Tuning a minibinder against a Nocardia DUF6221 family protein

The surface that this minibinder covers on its target, a DUF6221 family protein from Nocardia, combines a helical stretch of hydrophobic and acidic side chains with a neighbouring patch where a tryptophan leads into a short loop. All structures and binding outcomes described here are computed, and none has been measured.

Target sequence: MTIEEFIEARIAEDEDIAAGAEQGPRRDWAEDYGREFLVVSRVEAGIPVCDVRSTAESQHIARHDPARELRSAAAWRRVMEFGAALISASQQIEFEDTVLLPIAAIWFGHPDYDRSWAADGGGSAI

Starting binder, 66 residues: MIEKLFEELETASEERKKEIAKEILDLLYEEGKILEYQYNRLMEAVENNELIDEFDYAARYFYYRR

Structure prediction before any mutation:
């Protein structure tokens, strides 16, 4: 599996998950004003999405709603399209070094992640 | 030294350029300037004459970055 194929597969999986959630009634997430640690949907009178255990968690989750994840996936696809359009071998090598290798590390825990993509392979942090 | 190899690369014949390129890649890998994935890709490209015209630029990129 090439690094490009790996990244494209991970983007597609994230898209499928986000698209599924975006079609539901509990899309468009926000922190609830009246109840701490609750993420709600703004679509229909603050329908509950989930309970968490801290304001940091509710803020993080609410910020990453399905529409945001779909925009993120679209942005990564545009980046991948730019890389695929590069003609010169040196430009492709720099793109791999500066873009593809760092992006692939988002999914370093995935079973298909290739350890040769990581700096000094044996040095995984905890 | 890799700097001397860069200098020799500028004036080398096409066959000699290929040999110098492989020596440069070995040194870059030994110094930790490129990853195993990068080393394997660059070596294959050099072997297949796919990078020879751009090799000096690419190798210097890795040598001087950071």
């Amino acid at each position: 599996m090439t690094i490009e194929e790996f990244i494209e597969a991970r983007i597609a999986e994230d898209e499928d998950i986000a698209a599924g959630a975006e079609q539901g009634p509990r899309r468009d997430w926000a922190e609830d004003y009246g109840r701490e640690f609750l993420v709600v949907s703004r679509v229909e009178a603050g329908i509950p999405v989930c309970d968490v255990r801290s304001t940091a968690e509710s803020q993080h989750i609410a910020r990453h709603d399905p529409a945001r994840e779909l925009r993120s996936a679209a942005a990564w696809r545009r980046v991948m399209e730019f890389g695929a359009a590069l003609i010169s071998a040196s430009q492709q090598i720099e793109f791999e070094d500066t873009v593809l290798l760092p992006i692939a590390a988002i999914w370093f825990g995935h079973p298909d992640y290739d350890r040769s993509w990581a700096a000094d392979g044996g040095g995984s942090a905890i | 030294m890799i700097e001397k190899l860069f200098e020799e690369l500028e004036t080398a014949s096409e066959e000699r350029k290929k040999e110098i390129a492989k020596e440069i890649l070995d040194l870059l890998y030994e110094e930790g300037k490129i990853l195993e994935y990068q080393y394997n890709r660059l070596m294959e490209a050099v072997e297949n004459n796919e990078l020879i015209d751009e090799f000096d630029y690419a190798a210097r990129y890795f040598y001087y970055r950071r």

The helical stretch presents Ser90, Ile93, Glu94, Glu96, Asp97 and Leu101, and the neighbouring patch runs from Ser116 to Asp120. The binder faces them with its third and fourth helices and adjoining loops. Each mutant is made from the best design so far, called the reference, and compared with it. Mutations are always in the binder.

Mutant 1. Assuming the binder acquires Leu35 to Val, the complex is predicted to be more stable. Leu35, in the loop before helix 3, lies against the target's Leu101, Ala118 and Ala119. Valine keeps the alanines and trades Leu101 for Trp117, so a shorter hydrophobic side chain may fit this corner better. The gain comes despite losses elsewhere, including a hydrogen bond from binder Glu54 to the backbone of target Ala89. Val35 is carried forward.

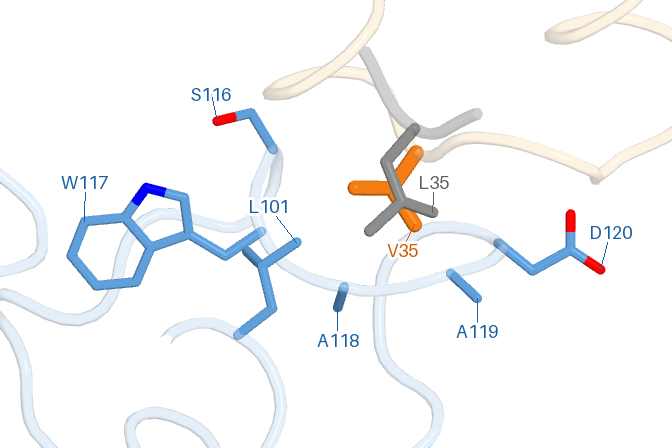
Leu35 to Val beside target Leu101 and Ser116 to Asp120, with the old side chain gray, the new one orange and target residues blue. In every panel, a dashed line is a polar contact in that particular model; the description keeps to bonds found in a majority of the models.

Mutant 2. Once Ala58 to Ile is made, the predicted interaction is strengthened. Alanine, on helix 4, only grazes the target's Ile93, whereas isoleucine packs against both Ile93 and Ser90. The larger side chain probably fills spare room and buries more hydrophobic surface. Ile58 joins Val35 in the reference.

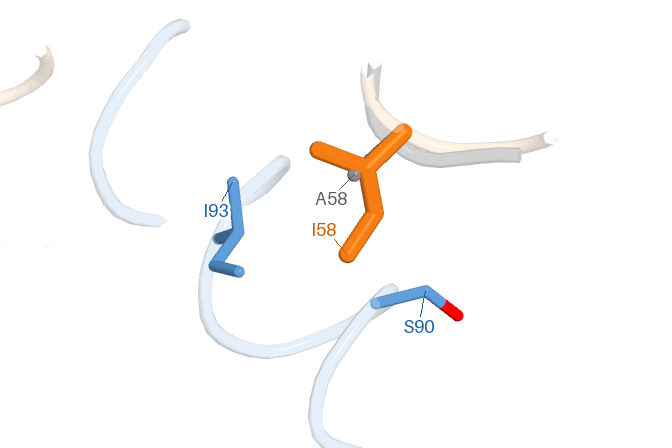
Ala58 to Ile with target Ser90 and Ile93.

Mutant 3. The modelled complex bearing Leu42 to Ile is likely about as tight as the reference. Leu42, on helix 3, now only brushes the target's Ile93, and isoleucine sits more closely against it. Binder Arg41 gains a hydrogen bond to target Gln92, while binder Tyr37 loses its packing on Ser116. The exchange brings no net benefit, and Leu42 stays.

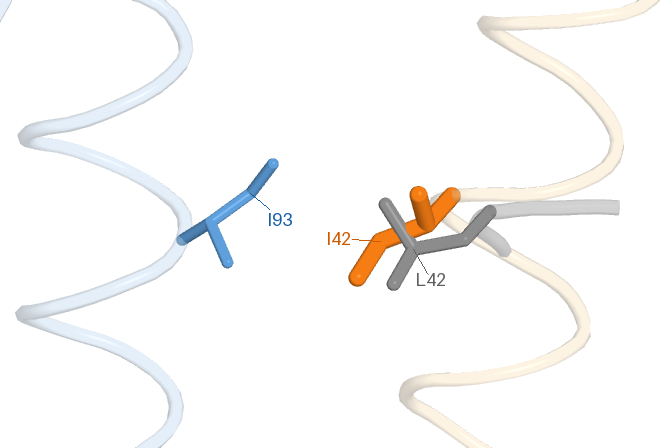
Leu42 to Ile with target Ile93.

Mutant 4. With Tyr61 to Asp, the complex is expected to be less stable. The tyrosine, on helix 4, rests on the target's Glu94 and Asp97 and hydrogen bonds to Asp97. Aspartate gives up these contacts and puts a negative charge near Glu94. Lost packing and repulsion probably both contribute, and Tyr61 is retained.

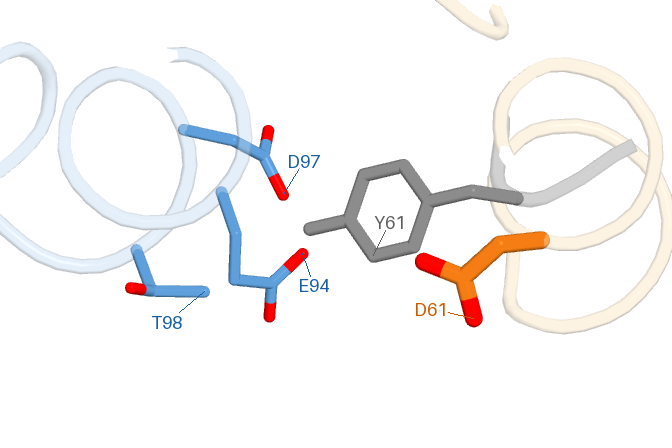
Tyr61 to Asp with target Glu94, Asp97 and Thr98.

Mutant 5. After Glu36 to Ser, the computed interaction is preserved. Both residues, at the start of helix 3, touch the target's Ser116, which suggests that this contact needs neither a long side chain nor a negative charge. The reference is unchanged.

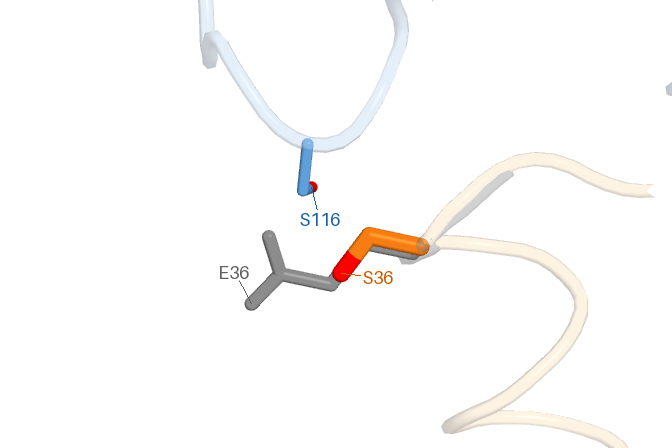
Glu36 to Ser with target Ser116.

Mutant 6. The complex bearing Leu42 to Asn is predicted to be far looser than the reference. The model cannot place this binder on the target with confidence, so there are no new contacts to read, and leucine's faint contact with target Ile93 hardly explains so large a drop. Since isoleucine is tolerated, a hydrophobic residue here may support the binder's own packing beside the interface. Leu42 remains.

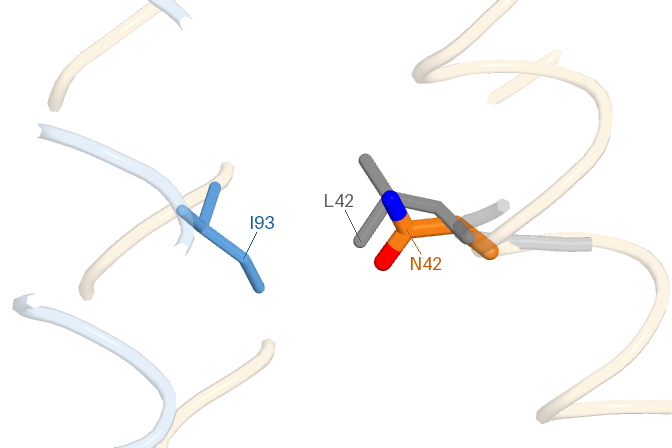
Leu42 to Asn, laid onto the reference pose, with target Ile93.

Mutant 7. If the binder takes on Tyr37 to Ile, the predicted complex is much less stable. Tyr37, on helix 3, packs against the target's Leu101, Ser116 and Trp117, and its backbone hydrogen bonds to that of Ser116. Isoleucine keeps the backbone bond and still touches Ser116 and Trp117, but no longer reaches Leu101. Binder Arg41 also loses its packing on target Glu96. A broad ring seems to span this site in a way that a short branched chain cannot, and Tyr37 is kept.

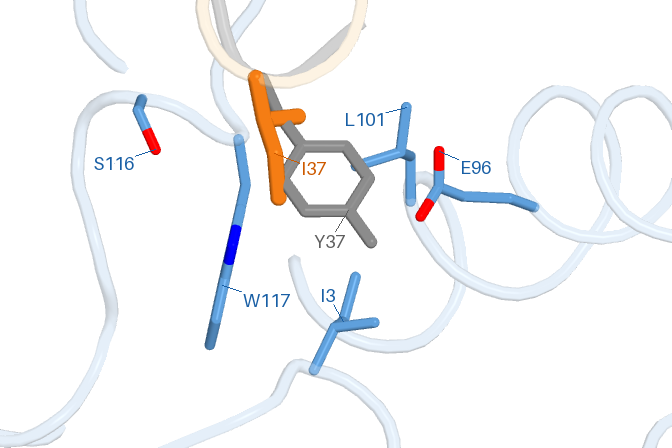
Tyr37 to Ile with target Ile3, Glu96, Leu101, Ser116 and Trp117.

Mutant 8. Once Val35 to Asp is made, the modelled interaction is undermined. Valine nestles against the target's Trp117, Ala118 and Ala119, while aspartate merely skims the alanines and Asp120. The backbone bond between binder Tyr37 and target Ser116 also disappears. A carboxylate is probably ill suited to a nonpolar patch with an acidic neighbour, and Val35 stays.

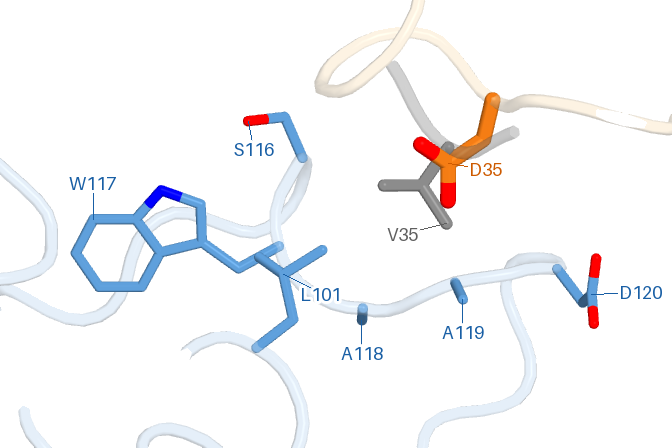
Val35 to Asp with target Leu101 and Ser116 to Asp120.

Mutant 9. The modelled complex bearing Phe62 to Lys is likely no tighter or looser than the reference. Phenylalanine, on helix 4, packs against the target's Ile93 and Asp97. Lysine instead forms a salt bridge with Glu94, while binder Tyr57 loses its hydrogen bond to that same glutamate. The new charge pair may roughly repay what is lost. The reference keeps Phe62.

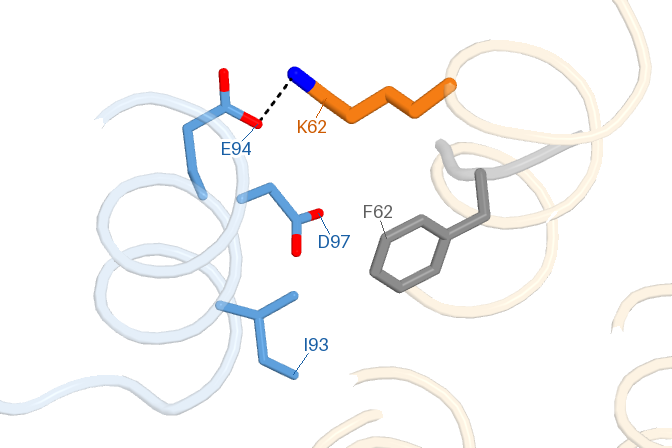
Phe62 to Lys with target Ile93, Glu94 and Asp97.

Mutant 10. Assuming the binder acquires Arg65 to Lys, the complex is predicted to be as stable as before. Near the end of helix 4, either residue lies against the target's Asp97 and forms a salt bridge with it. A long, positively charged side chain appears to be enough, and Arg65 is left in place.

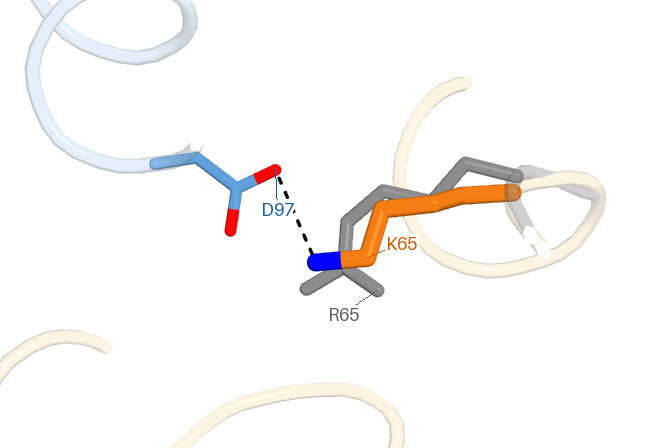
Arg65 to Lys with target Asp97.

Mutant 11. Once Lys4 to Glu, Val35 to Asp and Tyr37 to Asp are made together, the predicted interaction is severely weakened. No dependable binding arrangement emerges. Lys4, on helix 1, has no lasting target contact, but the other mutations put acids in place of the side chains covering the target's Trp117. Asp35 is already unfavourable alone, although the share of each mutation in this larger drop is unknown. None is adopted.

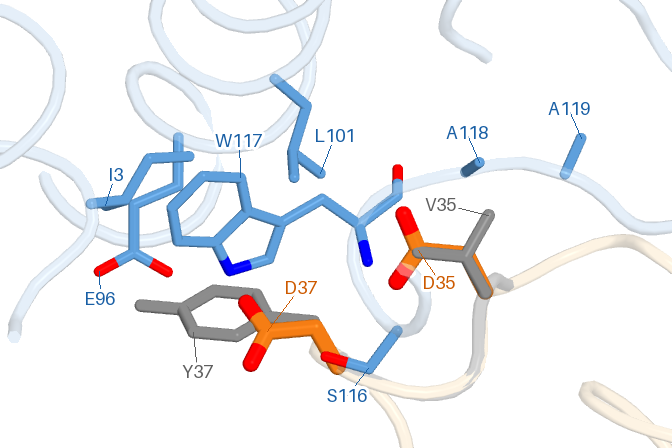
Tyr37 to Asp and Val35 to Asp, laid onto the reference pose, with target Ile3, Glu96, Leu101 and Ser116 to Ala119.

Mutant 12. The complex bearing Phe62 to Tyr is expected to be looser than the reference. Tyrosine meets the target's Ile93 and Asp97 just as phenylalanine does, while binder Tyr37 slips off Leu101. The contacts do not clearly explain the result. Polarity alone is an unlikely cause, since lysine is tolerated, but a hydroxyl fixed on a rigid ring may be harder to accommodate. Phe62 stays.

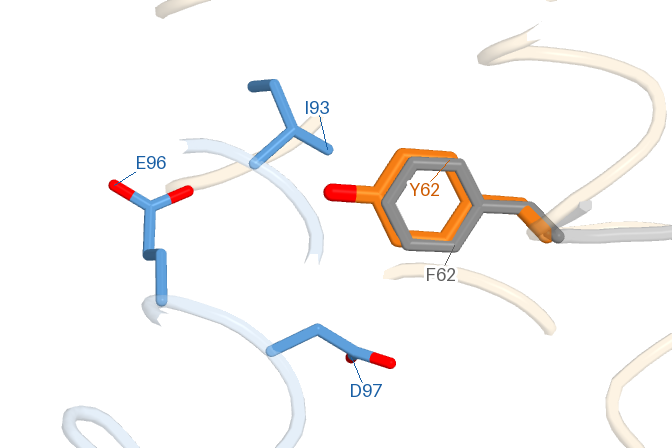
Phe62 to Tyr with target Ile93, Glu96 and Asp97.

Mutant 13. With Arg41 to Asn, the computed complex is far less stable. Arg41 extends from helix 3 to lie along the target's Glu96 and form a salt bridge with it. With asparagine, the binder's position becomes uncertain. This short, neutral side chain presumably lacks the reach and charge to pair with the glutamate, and it is not carried forward.

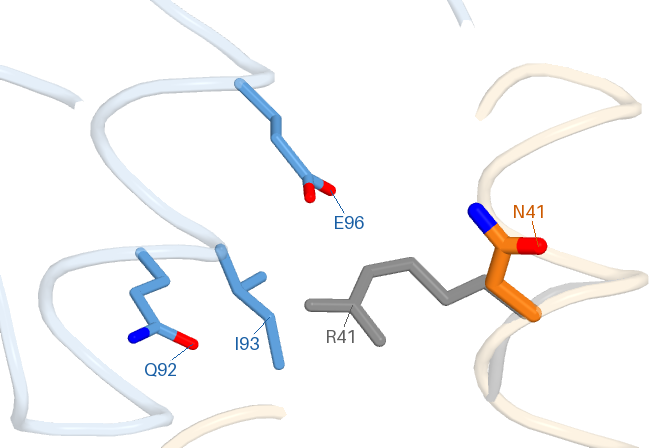
Arg41 to Asn, laid onto the reference pose, with target Gln92, Ile93 and Glu96.

Mutant 14. After Tyr37 to Phe, Leu42 to Phe and Leu51 to Ile, the predicted interaction is greatly undermined. The model finds no convincing placement. In the reference, Tyr37 covers the target's Leu101, Ser116 and Trp117, while Leu42 and the loop residue Leu51 sit lightly beside Ile93. All the replacements are hydrophobic, so shape or crowding may be at fault, but this mutant cannot show where. The reference stands.

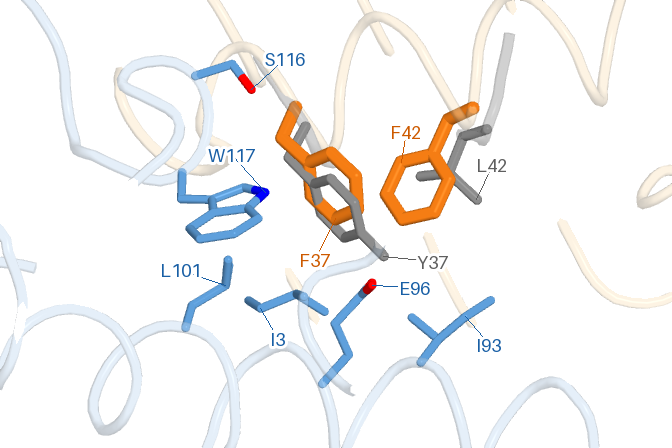
Tyr37 to Phe and Leu42 to Phe with target Ile3, Ile93, Glu96, Leu101, Ser116 and Trp117.

Mutant 15. The modelled complex bearing Tyr29 to His is likely no different in stability from the reference. From helix 2, either ring makes only glancing contact with the target's Asp120. This peripheral position seems to accept the swap easily, and Tyr29 remains.

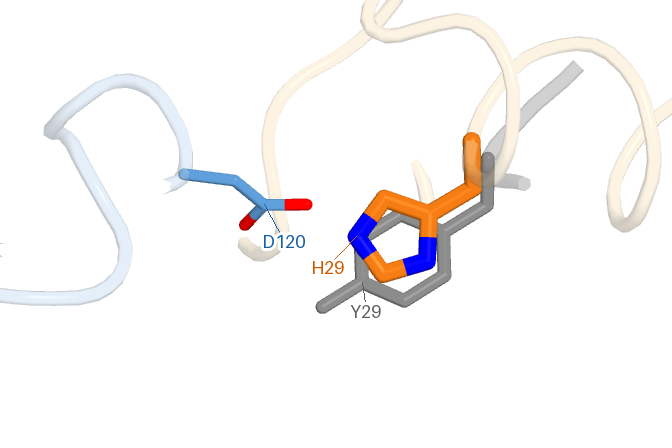
Tyr29 to His with target Asp120.

Mutant 16. If the binder takes on Tyr57 to Arg, the predicted complex is about as stable as before. The tyrosine, on helix 4, leans on the target's Ser90 and hydrogen bonds to Glu94. Arginine engages the same partners, through a hydrogen bond to Ser90 and a salt bridge with Glu94. Either long hydrogen bond donor appears to serve, and Tyr57 is retained.

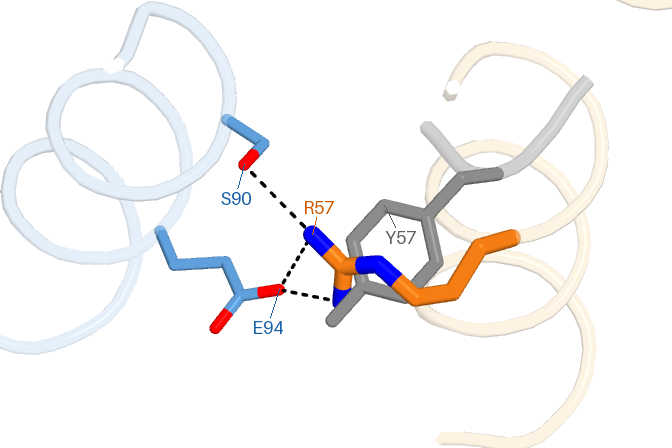
Tyr57 to Arg with target Ser90 and Glu94.

Mutant 17. Once Tyr37 to Phe is made alone, the computed interaction is preserved. Phenylalanine keeps the packing on the target's Leu101, Ser116 and Trp117 and the backbone bond to Ser116. It also touches Glu96, while binder Val35 loses contact with Trp117. Set beside the isoleucine result, this suggests that the ring matters more than the hydroxyl. It also implies that the drop in mutant 14 involves position 42 or 51, alone or in combination. Tyr37 stays.

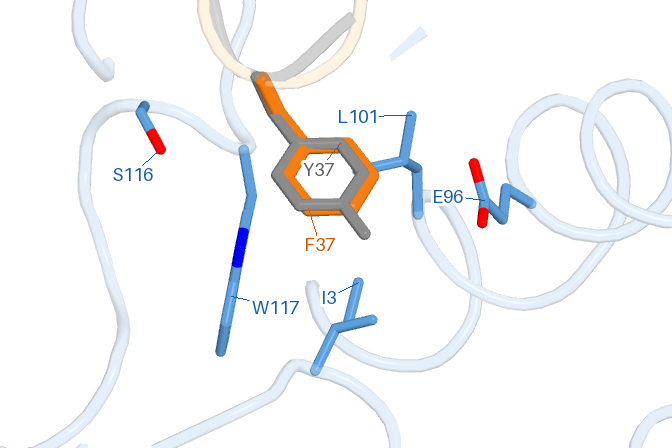
Tyr37 to Phe with target Ile3, Glu96, Leu101, Ser116 and Trp117.

Mutant 18. The complex bearing Glu36 to Arg, Arg41 to Lys and Arg60 to Lys is predicted to be tighter than the reference. Arg36 still touches the target's Ser116, and Lys41 keeps the salt bridge with Glu96 without arginine's packing against it. Binder Tyr37 gains a hydrogen bond to Glu96, while position 60, on helix 4, has no persistent target contact before or after. The new bond and a more positive charge facing an acidic target may both help, but no single mutation can be credited. All three enter the reference.

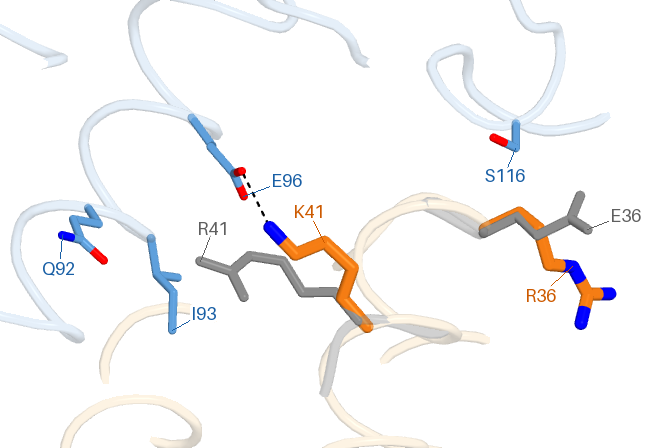
Arg41 to Lys and Glu36 to Arg with target Gln92, Ile93, Glu96 and Ser116.

Mutant 19. Assuming the binder acquires Val35 to Thr, Leu42 to Phe and Phe62 to Tyr, the complex is expected to be far less stable. Its arrangement cannot be modelled reliably. Threonine brings a hydroxyl to where valine meets the target's Trp117, Ala118 and Ala119, and the other mutations add bulk near Ile93. Tyr62 is unfavourable alone in an earlier reference, and Phe42 also features in mutant 14, but their contributions here cannot be separated. None is kept.

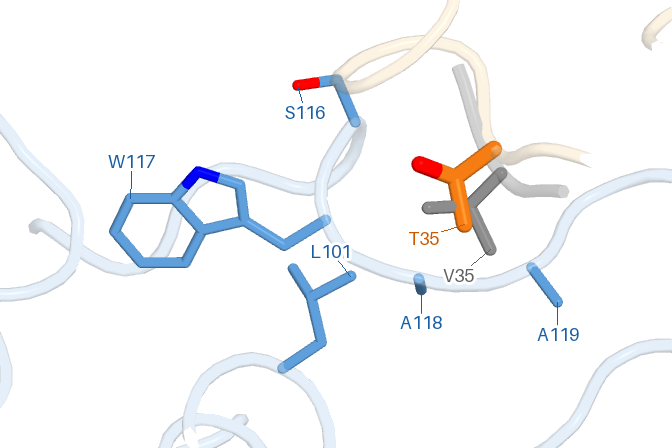
Val35 to Thr with target Leu101 and Ser116 to Ala119.

The best design overall is mutant 18, which carries Leu35 to Val, Glu36 to Arg, Arg41 to Lys, Ala58 to Ile and Arg60 to Lys. It is predicted to bind far better than the starting design, with a confidently modelled interface.

Final binder: MIEKLFEELETASEERKKEIAKEILDLLYEEGKIVRYQYNKLMEAVENNELIDEFDYIAKYFYYRR

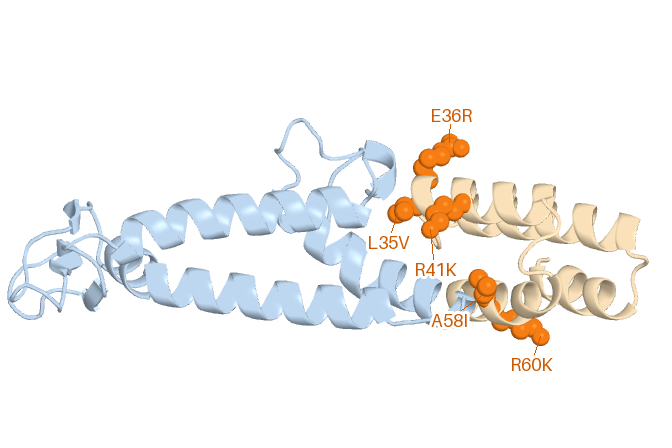
The whole final complex, with the target pale blue, the binder pale orange and side chains that differ from the start as orange spheres.

For this target, the predictions favor a binder that covers the hydrophobic patches closely and offers positive charges or hydrogen bond donors to the acids between them. Around the target's Leu101 and Trp117, they favor a compact hydrophobic residue at binder position 35 and an aromatic ring at 37. Around target Ile93, they favor isoleucine over alanine at 58, leucine or isoleucine at 42, and phenylalanine at 62, where lysine can compensate by pairing with Glu94.

Along the acidic stretch, the favored partners are a long basic side chain at binder position 41 for the target's Glu96, arginine or lysine at 65 for Asp97, and tyrosine or arginine at 57 for Glu94. Binder Tyr61 and Gln38 also hydrogen bond to Asp97, although Gln38 is untested. Positions 29 and 36 appear more forgiving. The predictions argue against aspartate at 35 or 61, asparagine at 41 or 42, isoleucine at 37 and tyrosine at 62, and, less certainly because it appears only in combinations, phenylalanine at 42.